# Designing an antibody Fv against the RaiA surface around D68 and Y46

The patch of RaiA considered here poses a mixed chemical problem. Acidic residues (D67, D68, E69, D75) lie beside a basic one (R47), and around them are greasy or aromatic side chains (A15, I16, Y19, Y46, L70, V72, M76). A binder has to answer charge with opposite charge while still covering the nonpolar ground between. The target is the ribosome-associated translation inhibitor RaiA from bacteria, and the binder is an antibody Fv made of a VH and a VL domain. All structures and outcomes on this page are computed, not measured, so real binding could turn out differently.

Target, RaiA: MEMRISARHFELDSAIKSYAEKRLGDIDKYFNRITDAELILTKENYRYTAELILSVPQRKLMAKATDDELTVALDMLSTKIEAQLSKFKEKLKNHRP

Starting design, VH and VL: VH: EVKLEESGGGLVQPGGSMKLSCAASGFDFSLYRMDWVRQSPEKGLEWVAEINAKLVGGAIHYAESVKGRFTVSRDDSKSSVYLQMNSLRAEDTGIYYCSGRSLGYWGQGTLVTVSA VL: QVVLTQSPGIMSASPGEKVTITCSASSSLNYMYWFQQKPGTSPKLWIYSTSNLFSGVPARFRGSGSGTSYSLTISRMEAEDAATYYCQQSTYMPLTFGGGTKLEIK

Co-folded model of the target and the binder:
């Protein structure tokens, strides 16, 4: 799946895009019904916030991580979204007739 | 296994110079910021300098107490970071740690003693 | 620069006791880091982003706080927890550390 990546308050370099795609590109393995993915990277002062918004059946999942190092914020974000997808996947199993 | 190994410390007279080195392995060095942090009984832990990954622009920052005297650099091909210290003062005495990935990885430290 | 004030500077605790170490900041922060250091060794990242335990850190540790007030809590003191603990902030340049809290076992 293709992930849209945008940056606020800093220039989005192709190397940053490649890292984000590498770090977050495997979320399809967790849950194959993701229909849209948007990654928003924001720099404010001496820190970076990475926010991922996923469209899944009937809702959006959102995870956010902040660190003074962009690559670490992305690493943390990957861990958080994997946990949320795992939890969402369990809820779908429990609600099936 | 992550390893950071500092070297180059020792005894130096005030006004002297010294270059510290830090060799890294076990992680993708080029993707992460590297820091120098020093420790002394008088001042505790004190951040000295950072050098960011080229990926995010490679910005370099120094503590005010060392600005103009110290120079940090990195060589991604050797997975190494360096601290060139000039015009050394007694207050620069301490254990110097190399640290990486938002202070998540630390070396063992190298002792720098600035004394007449 | 942001001054981090740790309290207490030194404390003792018996095995099984609840321990709380505090860190006050001179300016409002977004998150706090905590480090553990034992004599003769380098600092180790212990808690990151206020409340997340670093890899290998026992579940009896907890980090909390916001704004200008942060804490590290040990639910049940064990002998191996005797160490000096430092708080550290990266919200504002330059990066600054607290003065440390030396935690001893009784």
């Amino acid at each position: 799946m293709e992930m849209r990546i945008s940056a606020r308050h800093f220039e989005l370099d192709s190397a940053i895009k490649s890292y984000a795609e590498k770090r977050l590109g495997d979320i399809d393995k967790y849950f194959n019904r993701i229909t849209d993915a948007e990654l928003i990277l924001t720099k404010e002062n001496y820190r970076y916030t990475a926010e991922l918004i996923l469209s899944v059946p009937q809702r959006k999942l959102m995870a956010k991580a902040t660190d003074d190092e962009l690559t670490v914020a992305l690493d943390m974000l990957s861990t958080k979204i994997e946990a949320q997808l795992s939890k969402f996947k369990e809820k779908l199993k429990n609600h099936r007739p | 296994e992550v390893k950071l190994e500092e070297s180059g410390g020792g005894l130096v007279q005030p006004g002297g110079s010294m270059k510290l080195s830090c060799a890294a392995s076990g992680f993708d060095f080029s993707l992460y910021r590297m820091d120098w942090v020093r420790q002394s009984p008088e001042k505790g832990l004190e951040w000295v300098a950072e050098i960011n990954a080229k990926l995010v622009g490679g910005a370099i920052h120094y503590a005010e107490s060392v600005k103009g005297r110290f120079t940090v650099s990195r060589d991604d091909s050797k997975s190494s970071v360096y601290l060139q210290m000039n015009s050394l003062r007694a207050e620069d005495t301490g254990i110097y740690y190399c640290s990486g990935r938002s202070l998540g990885y630390w070396g063992q430290g190298t002792l720098v003693t600035v004394s007449a | 620069q942001v001054v981090l004030t740790q309290s207490p500077g030194i404390m003792s605790a018996s095995p099984g006791e609840k321990v709380t170490i505090t860190c006050s900041a001179s300016s409002s922060l977004n998150y706090m880091y905590w480090f553990q250091q034992k004599p003769g060794t380098s600092p180790k990242l212990w808690i990151y982003s206020t409340s997340n335990l670093f890899s290998g850190v026992p579940a009896r540790f907890r980090g909390s706080g916001s704004g200008t007030s942060y804490s590290l809590t040990i639910s049940r003191m064990e002998a191996e927890d005797a160490a000096t603990y430092y708080c550290q902030q990266s919200t504002y340049m330059p990066l600054t550390f607290g003065g440390g809290t030396k935690l001893e076992i009784k």

Residue numbers simply count along each chain as shown, not by an antibody numbering scheme.

In the starting model, VH supplies most of the contacts. R33 and R101 form salt bridges with target D68 and D75, Y32 and S102 hydrogen-bond to the acidic stretch, and L55 covers A15, I16 and Y19. VL reaches R47, Y46 and D68 through its first and third CDR loops.

1. This variant carries two substitutions, R33T in CDR-H1 and R101Y in CDR-H3 of VH. It is a far poorer predicted binder, so the starting design remains the best design so far. R33 pairs with target D68, and its backbone hydrogen-bonds to E69; R101 pairs with D75 and lies against V72. The model gives no reliable placement for the variant, so there are no new contacts to read. Removing two positive charges facing acidic residues is a likely cause, but the pair does not show which arginine matters more.

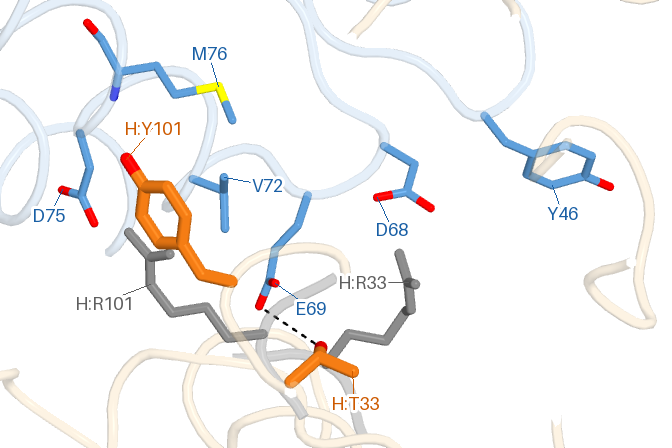
Close-up of VH R101Y and R33T, with old side chains in gray, new ones in orange and RaiA residues Y46, D68, E69, V72, D75 and M76 in blue. The close-ups each come from a single predicted structure, whose polar contacts are dashed; only those that persist from model to model count as bonds in the text.

2. Here VH L55Q in CDR-H2 is combined with VL N30D in CDR-L1. Predicted binding is essentially unchanged, and neither substitution is kept. L55 covers target A15, I16 and Y19, whereas Q55 keeps only A15. On the other chain, N30 hardly meets R47, while D30 forms a salt bridge with it. A lost greasy contact and a gained charge pair may roughly cancel.

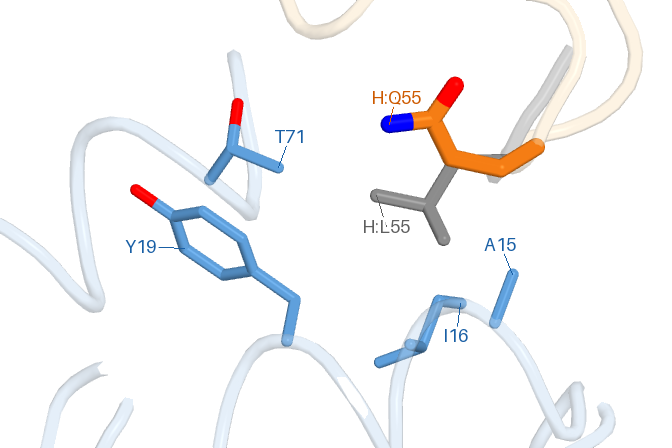
Close-up of VH L55Q with RaiA A15, I16, Y19 and T71.

3. The substitutions are VH S102N in CDR-H3 and VL S90K in CDR-L3. The variant falls far behind in the prediction, and the best design so far stands. S102 hydrogen-bonds to target D67, D68 and E69, and S90 hydrogen-bonds to D68. The variant has no trustworthy modelled pose, so its contacts cannot explain the drop. Both new side chains are larger than serine, and crowding is one possible reason.

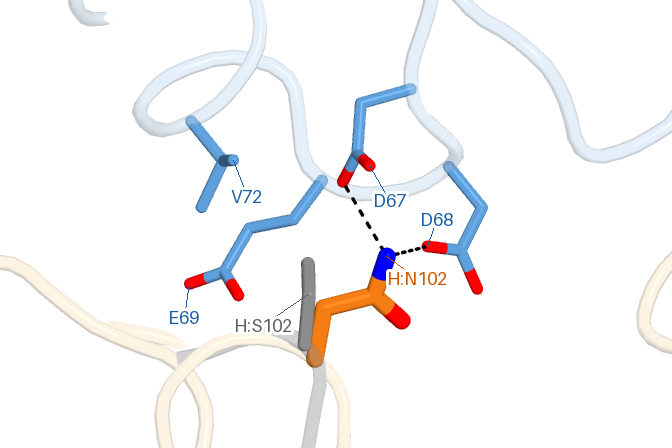
Close-up of VH S102N with RaiA D67, D68, E69 and V72.

4. The same two positions change again, to VH S102K and VL S90H. Predicted binding is again greatly reduced, and nothing is carried forward. By charge alone, a lysine at 102 might seem to suit target D67, D68 and E69. Yet the model finds no dependable pose, perhaps because a long side chain does not fit where a small serine does.

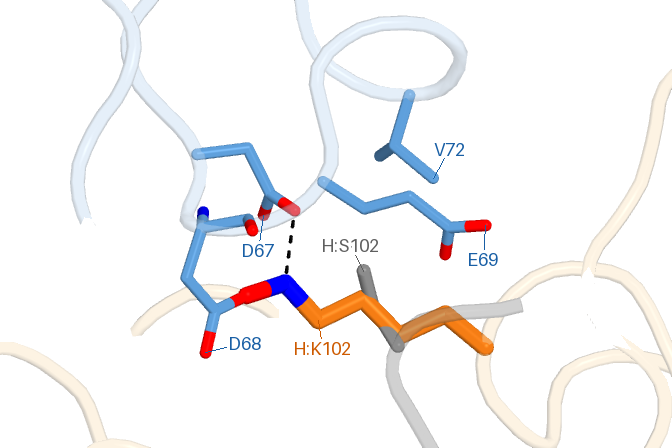
Close-up of VH S102K with RaiA D67, D68, E69 and V72.

5. VH L31N in CDR-H1 is paired with VL N30D in CDR-L1. This variant is predicted to improve binding, and both substitutions enter the best design so far. N31 keeps what L31 has, contact with target Y19 and a backbone hydrogen bond to T71. D30 gains a salt bridge with R47, a natural match of opposite charges that may contribute. VH L55 also shifts, touching T71 and leaving A15. The two substitutions are not separated, so neither can claim the gain.

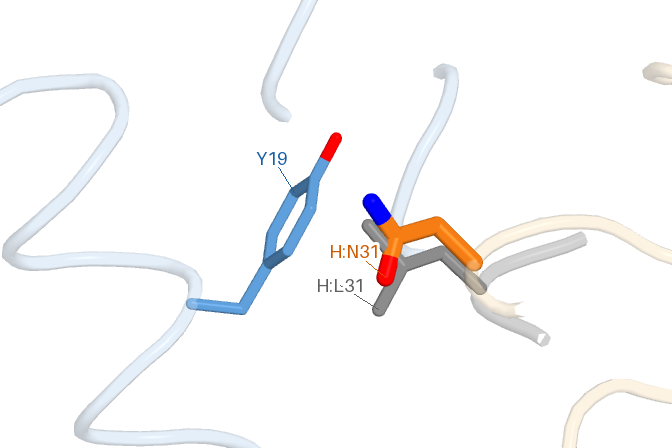
Close-up of VH L31N with RaiA Y19.

6. This variant has Y32R in CDR-H1 and S102V in CDR-H3, both in VH. It comes out far behind in the prediction and is dropped. Y32 hydrogen-bonds to target Y19 and D75 and lies against E69, T71 and V72; S102 hydrogen-bonds along D67 to E69. No reliable pose emerges for the variant. Valine's side chain cannot hydrogen-bond as serine's does, which may be part of the cost, and the role of R32 remains unresolved.

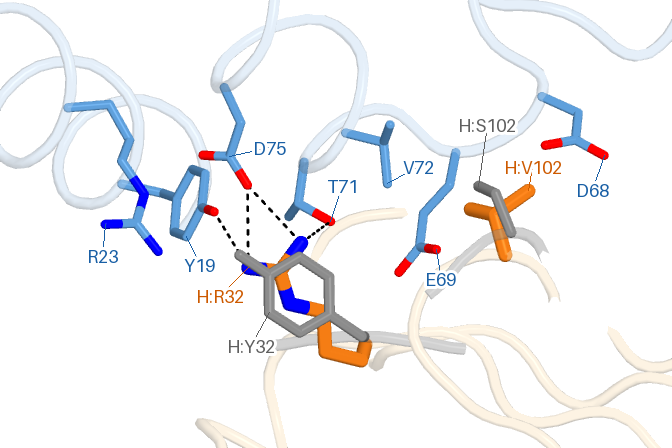
Close-up of VH Y32R and S102V with RaiA Y19, R23, D68, E69, T71, V72 and D75.

7. Two neighbours in CDR-H1 of VH change together, Y32F and R33G. The variant is a far poorer predicted binder, and the best design so far is untouched. F32 keeps the aromatic ring but lacks the hydroxyl of Y32, which hydrogen-bonds to target Y19 and D75. G33 has no side chain to pair with D68. Losing polar and charged partners together plausibly explains the fall, although the variant's own pose is too uncertain to confirm it.

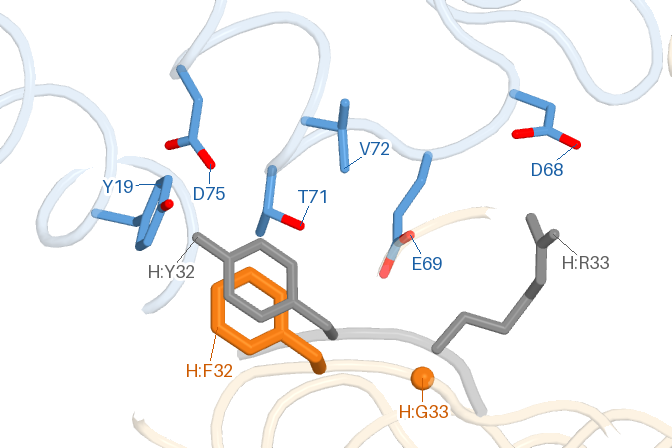
Close-up of VH Y32F and R33G, laid onto the earlier design's pose, with RaiA Y19, D68, E69, T71, V72 and D75.

8. VH takes R33Q in CDR-H1 and L55M in CDR-H2. Predicted binding is greatly reduced, and both are left behind. This time the contacts can be read. Q33 still touches target E69 and keeps the backbone hydrogen bond to it, but the salt bridge with D68 is gone. M55 keeps T71 and adds Y19. S102 loses hydrogen bonds to D68 and E69, and VL D30 no longer lies against R47. The missing positive charge at 33 is the likeliest culprit, since glutamine is polar but neutral.

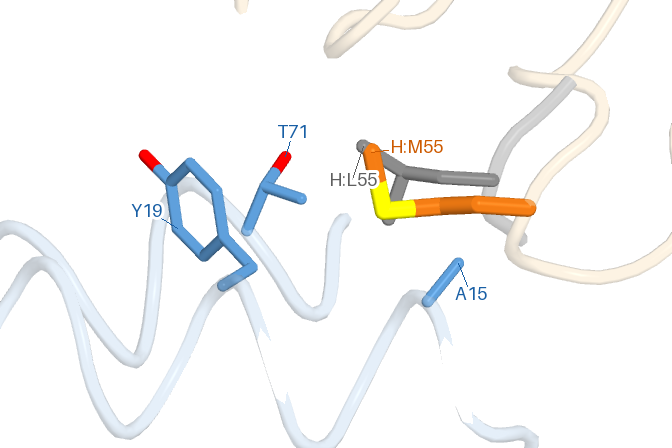
Close-up of VH L55M with RaiA A15, Y19 and T71.

9. Three VL substitutions come together: Y33F in CDR-L1, S49Y in CDR-L2 and L95A in CDR-L3. The prediction shows no real change, and none is adopted. F33 gives up the hydrogen bond of Y33 to target D67. Y49 replaces a serine that makes little contact, and it reaches T66, D67 and the backbone of D68. L95 has little to lose here. Meanwhile Y31 leaves T66 and S90 leaves D68, so gains and losses may balance.

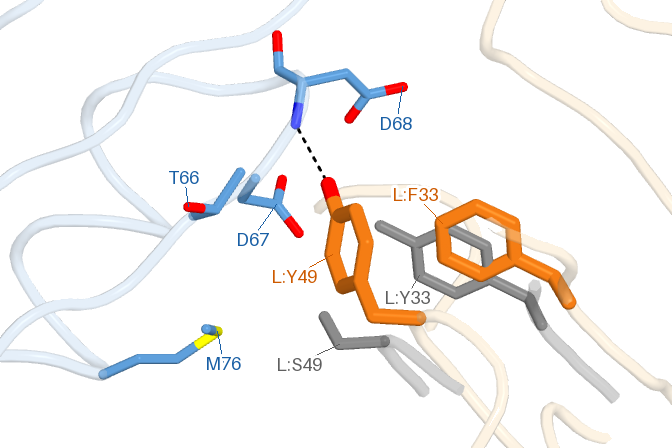
Close-up of VL S49Y and Y33F with RaiA T66, D67, D68 and M76.

10. VH R101F in CDR-H3 is combined with VL Y48K in the framework. Predicted binding is about level with the best design so far, which is retained. F101 still covers target V72 but loses the salt bridge of R101 with D75. K48 stays against M76 and gains a salt bridge with D67, while VL Y33 moves its hydrogen bond from D67 to R47. One charge pair may be standing in for another.

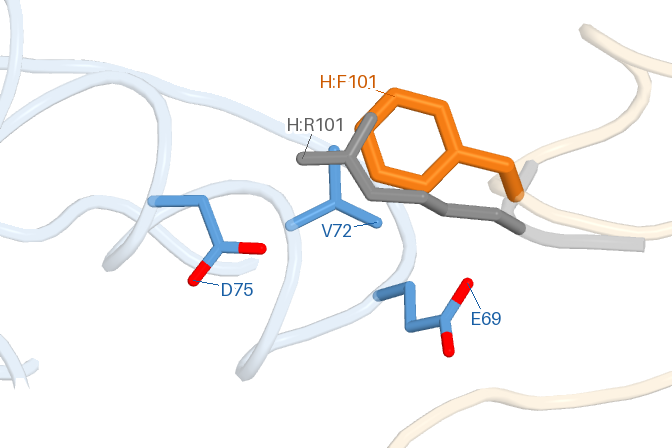
Close-up of VH R101F with RaiA E69, V72 and D75.

11. The VL substitutions here are F54A in CDR-L2, with Y92Q and M93L in CDR-L3. The variant comes out ahead in the prediction, and all three join the best design so far. The contacts do not explain why. Position 54 touches nothing on the target before or after, position 92 shifts from slight contact with N45 to slight contact with Y46, and L93 covers Y46 just as M93 does. The D30 salt bridge with R47 is even missing from this model.

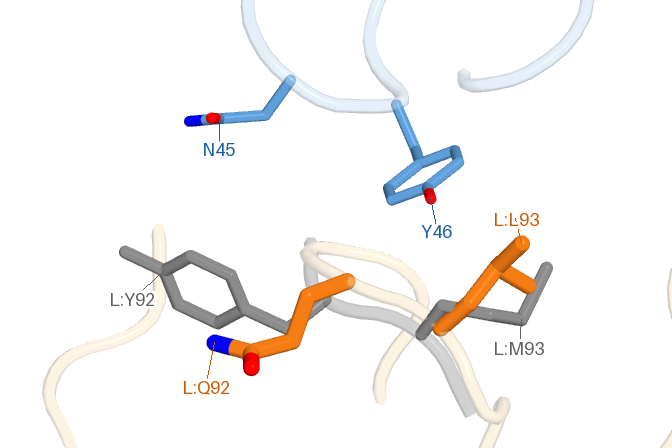
Close-up of VL M93L and Y92Q with RaiA N45 and Y46.

12. VH S102N in CDR-H3 returns, now alongside VL S49A in CDR-L2. Predicted binding again drops sharply, and neither is kept. N102 holds its hydrogen bonds to target D67 and D68 and its backbone bond to E69, losing only a further hydrogen bond to E69. S49 makes little contact to begin with. The surviving contacts hardly account for so large a drop; the greater size of asparagine may matter.

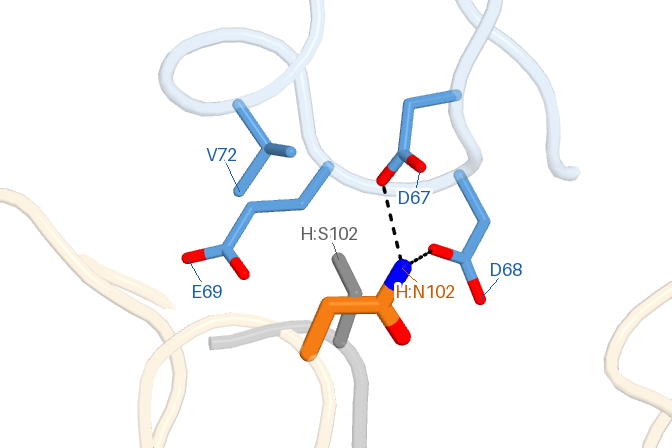
Close-up of VH S102N with RaiA D67, D68, E69 and V72.

13. VH R33Y in CDR-H1 is joined by VL L93F in CDR-L3. This is a far poorer predicted binder, and the best design so far holds. R33 has its salt bridge with target D68, and L93 rests on Y46. The variant has no pose worth interpreting. Tyrosine carries no positive charge to offer D68, which probably hurts, but the part played by F93 is unknown.

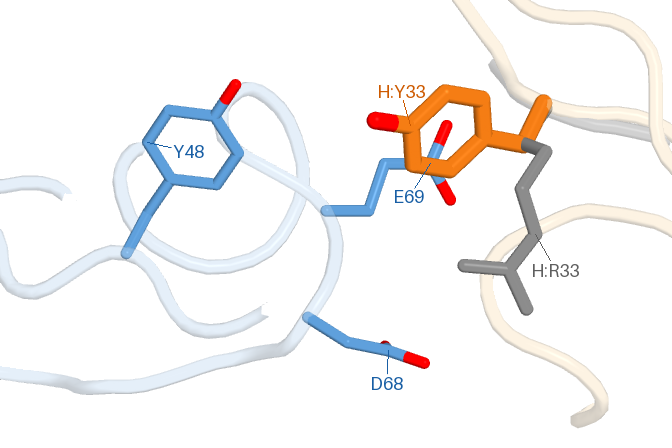
Close-up of VH R33Y, laid onto the earlier design's pose, with RaiA Y48, D68 and E69.

14. VL takes Y31D in CDR-L1 and T91R in CDR-L3. The variant is a better predicted binder, and both substitutions are carried forward. Y31 lies against target R47 and T66; D31 instead forms a salt bridge with R47. T91 makes only slight contact, whereas R91 lies against N45, with a backbone-to-backbone hydrogen bond to Y46. D30 regains its salt bridge with R47, and Y33 now touches R47 too. More negative charge around an arginine is a sensible reason, though R91 may share the credit.

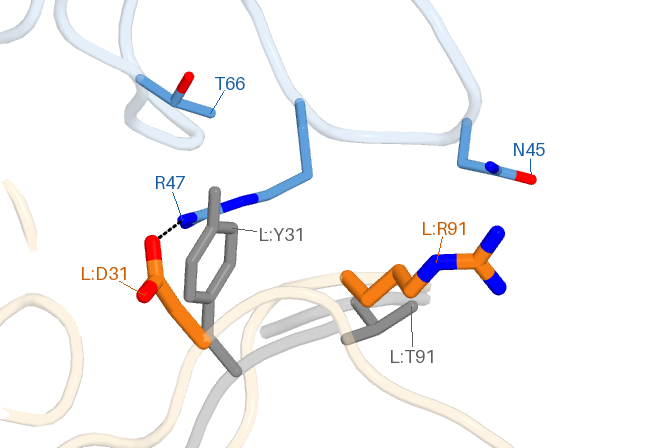
Close-up of VL T91R and Y31D with RaiA N45, R47 and T66.

15. The VH substitutions are S30D in CDR-H1 and A53P in CDR-H2. Predicted binding is unchanged to any useful degree, and the best design so far goes on without them. Neither original residue touches the target. D30 of VH does not either, and P53 only grazes E69. S102 loses a hydrogen bond to D68 with no evident penalty. Positions this far from the contacts probably have little influence.

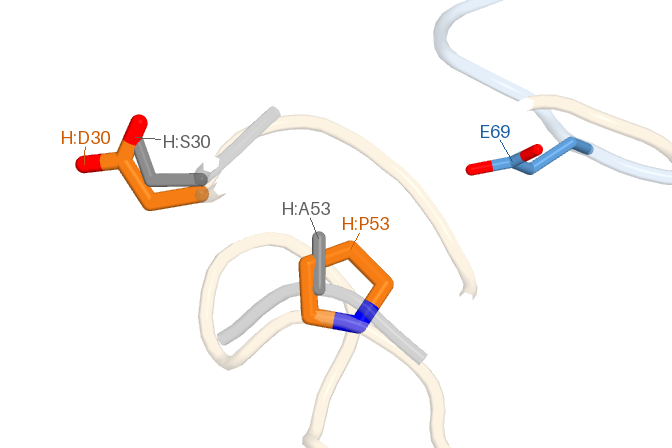
Close-up of VH A53P and S30D with RaiA E69.

16. This variant joins VH L55W in CDR-H2 to VL D31G in CDR-L1. It is predicted to impair binding severely, and neither substitution is kept. W55 keeps target Y19 and T71 and adds A15 and I16, so it gains contact. G31, however, drops the salt bridge with R47, V56 of VH leaves L70, and R91 of VL leaves N45. The lost charge pair may contribute, and the bulky tryptophan may disturb its surroundings; the two effects are not separated.

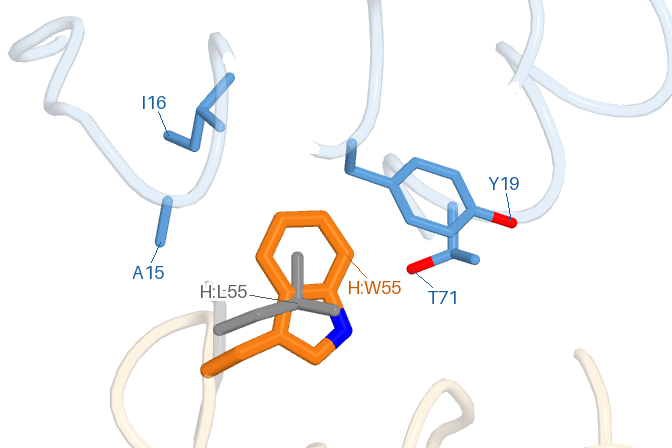
Close-up of VH L55W with RaiA A15, I16, Y19 and T71.

17. VH Y32K in CDR-H1 comes with VL Y33E in CDR-L1. Predicted binding is far weaker, and both are set aside. K32 forms a salt bridge with target D75, hydrogen-bonds to Y19 and still touches V72, but it loses the contact of Y32 with E69 and T71. E33 loses Y33's contacts with R47, despite its opposite charge. Other contacts slip as well, including that of E50 with Y46. A salt bridge at 32 apparently does not make up for the lost aromatic ring, though E33 may add to the damage.

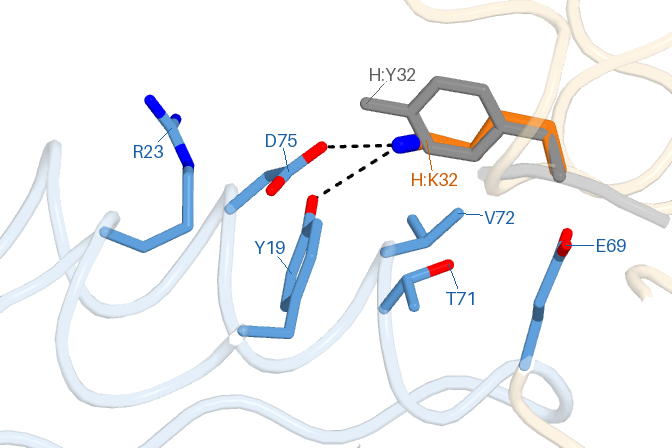
Close-up of VH Y32K with RaiA Y19, R23, E69, T71, V72 and D75.

The overall best is therefore the design reached with VL Y31D and T91R. It carries VH L31N and VL N30D, Y31D, F54A, T91R, Y92Q and M93L, and it is a far better predicted binder than the starting design.

Best design, VH and VL: VH: EVKLEESGGGLVQPGGSMKLSCAASGFDFSNYRMDWVRQSPEKGLEWVAEINAKLVGGAIHYAESVKGRFTVSRDDSKSSVYLQMNSLRAEDTGIYYCSGRSLGYWGQGTLVTVSA VL: QVVLTQSPGIMSASPGEKVTITCSASSSLDDMYWFQQKPGTSPKLWIYSTSNLASGVPARFRGSGSGTSYSLTISRMEAEDAATYYCQQSRQLPLTFGGGTKLEIK

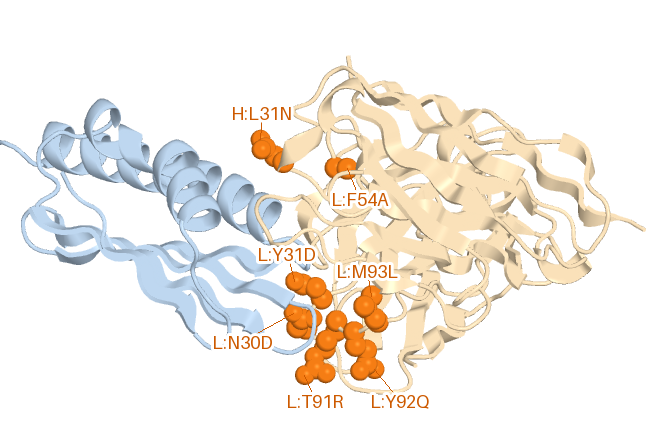
The whole complex, with RaiA in pale blue, the antibody in pale orange and the side chains that differ from the start as orange spheres.

What this target wants from a binder

The predictions favor a VH that stays largely as it began. At VH 33, keep arginine facing target D68: threonine, glycine, glutamine and tyrosine all come with large predicted losses, though always beside another substitution. At VH 32, keep tyrosine, which combines an aromatic ring with hydrogen bonding near V72 and D75; phenylalanine, arginine and lysine all fare badly in combination. At VH 102, keep the small, polar serine against D67, D68 and E69. Asparagine fails there in two different pairings, and lysine and valine fail too.

Other VH positions are less settled. R101 pairs with D75, yet phenylalanine is tolerated when VL K48 is present. At VH 55, leucine is the safe choice: glutamine is neutral beside VL D30, while methionine and tryptophan appear only in poor variants. E50 and V56 contact Y46 and L70 but are never varied.

On VL, the predictions favor acidic side chains at 30 and 31, close to target R47, although no variant tests either alone. Near Y46 and N45, leucine at 93 and arginine at 91 belong to improved variants, again without separate proof. The main things to avoid are removing the positive charge at VH 33, enlarging VH 102, and trading the ring of VH Y32 for charge. More contact is not a reliable guide either, as VH L55W shows.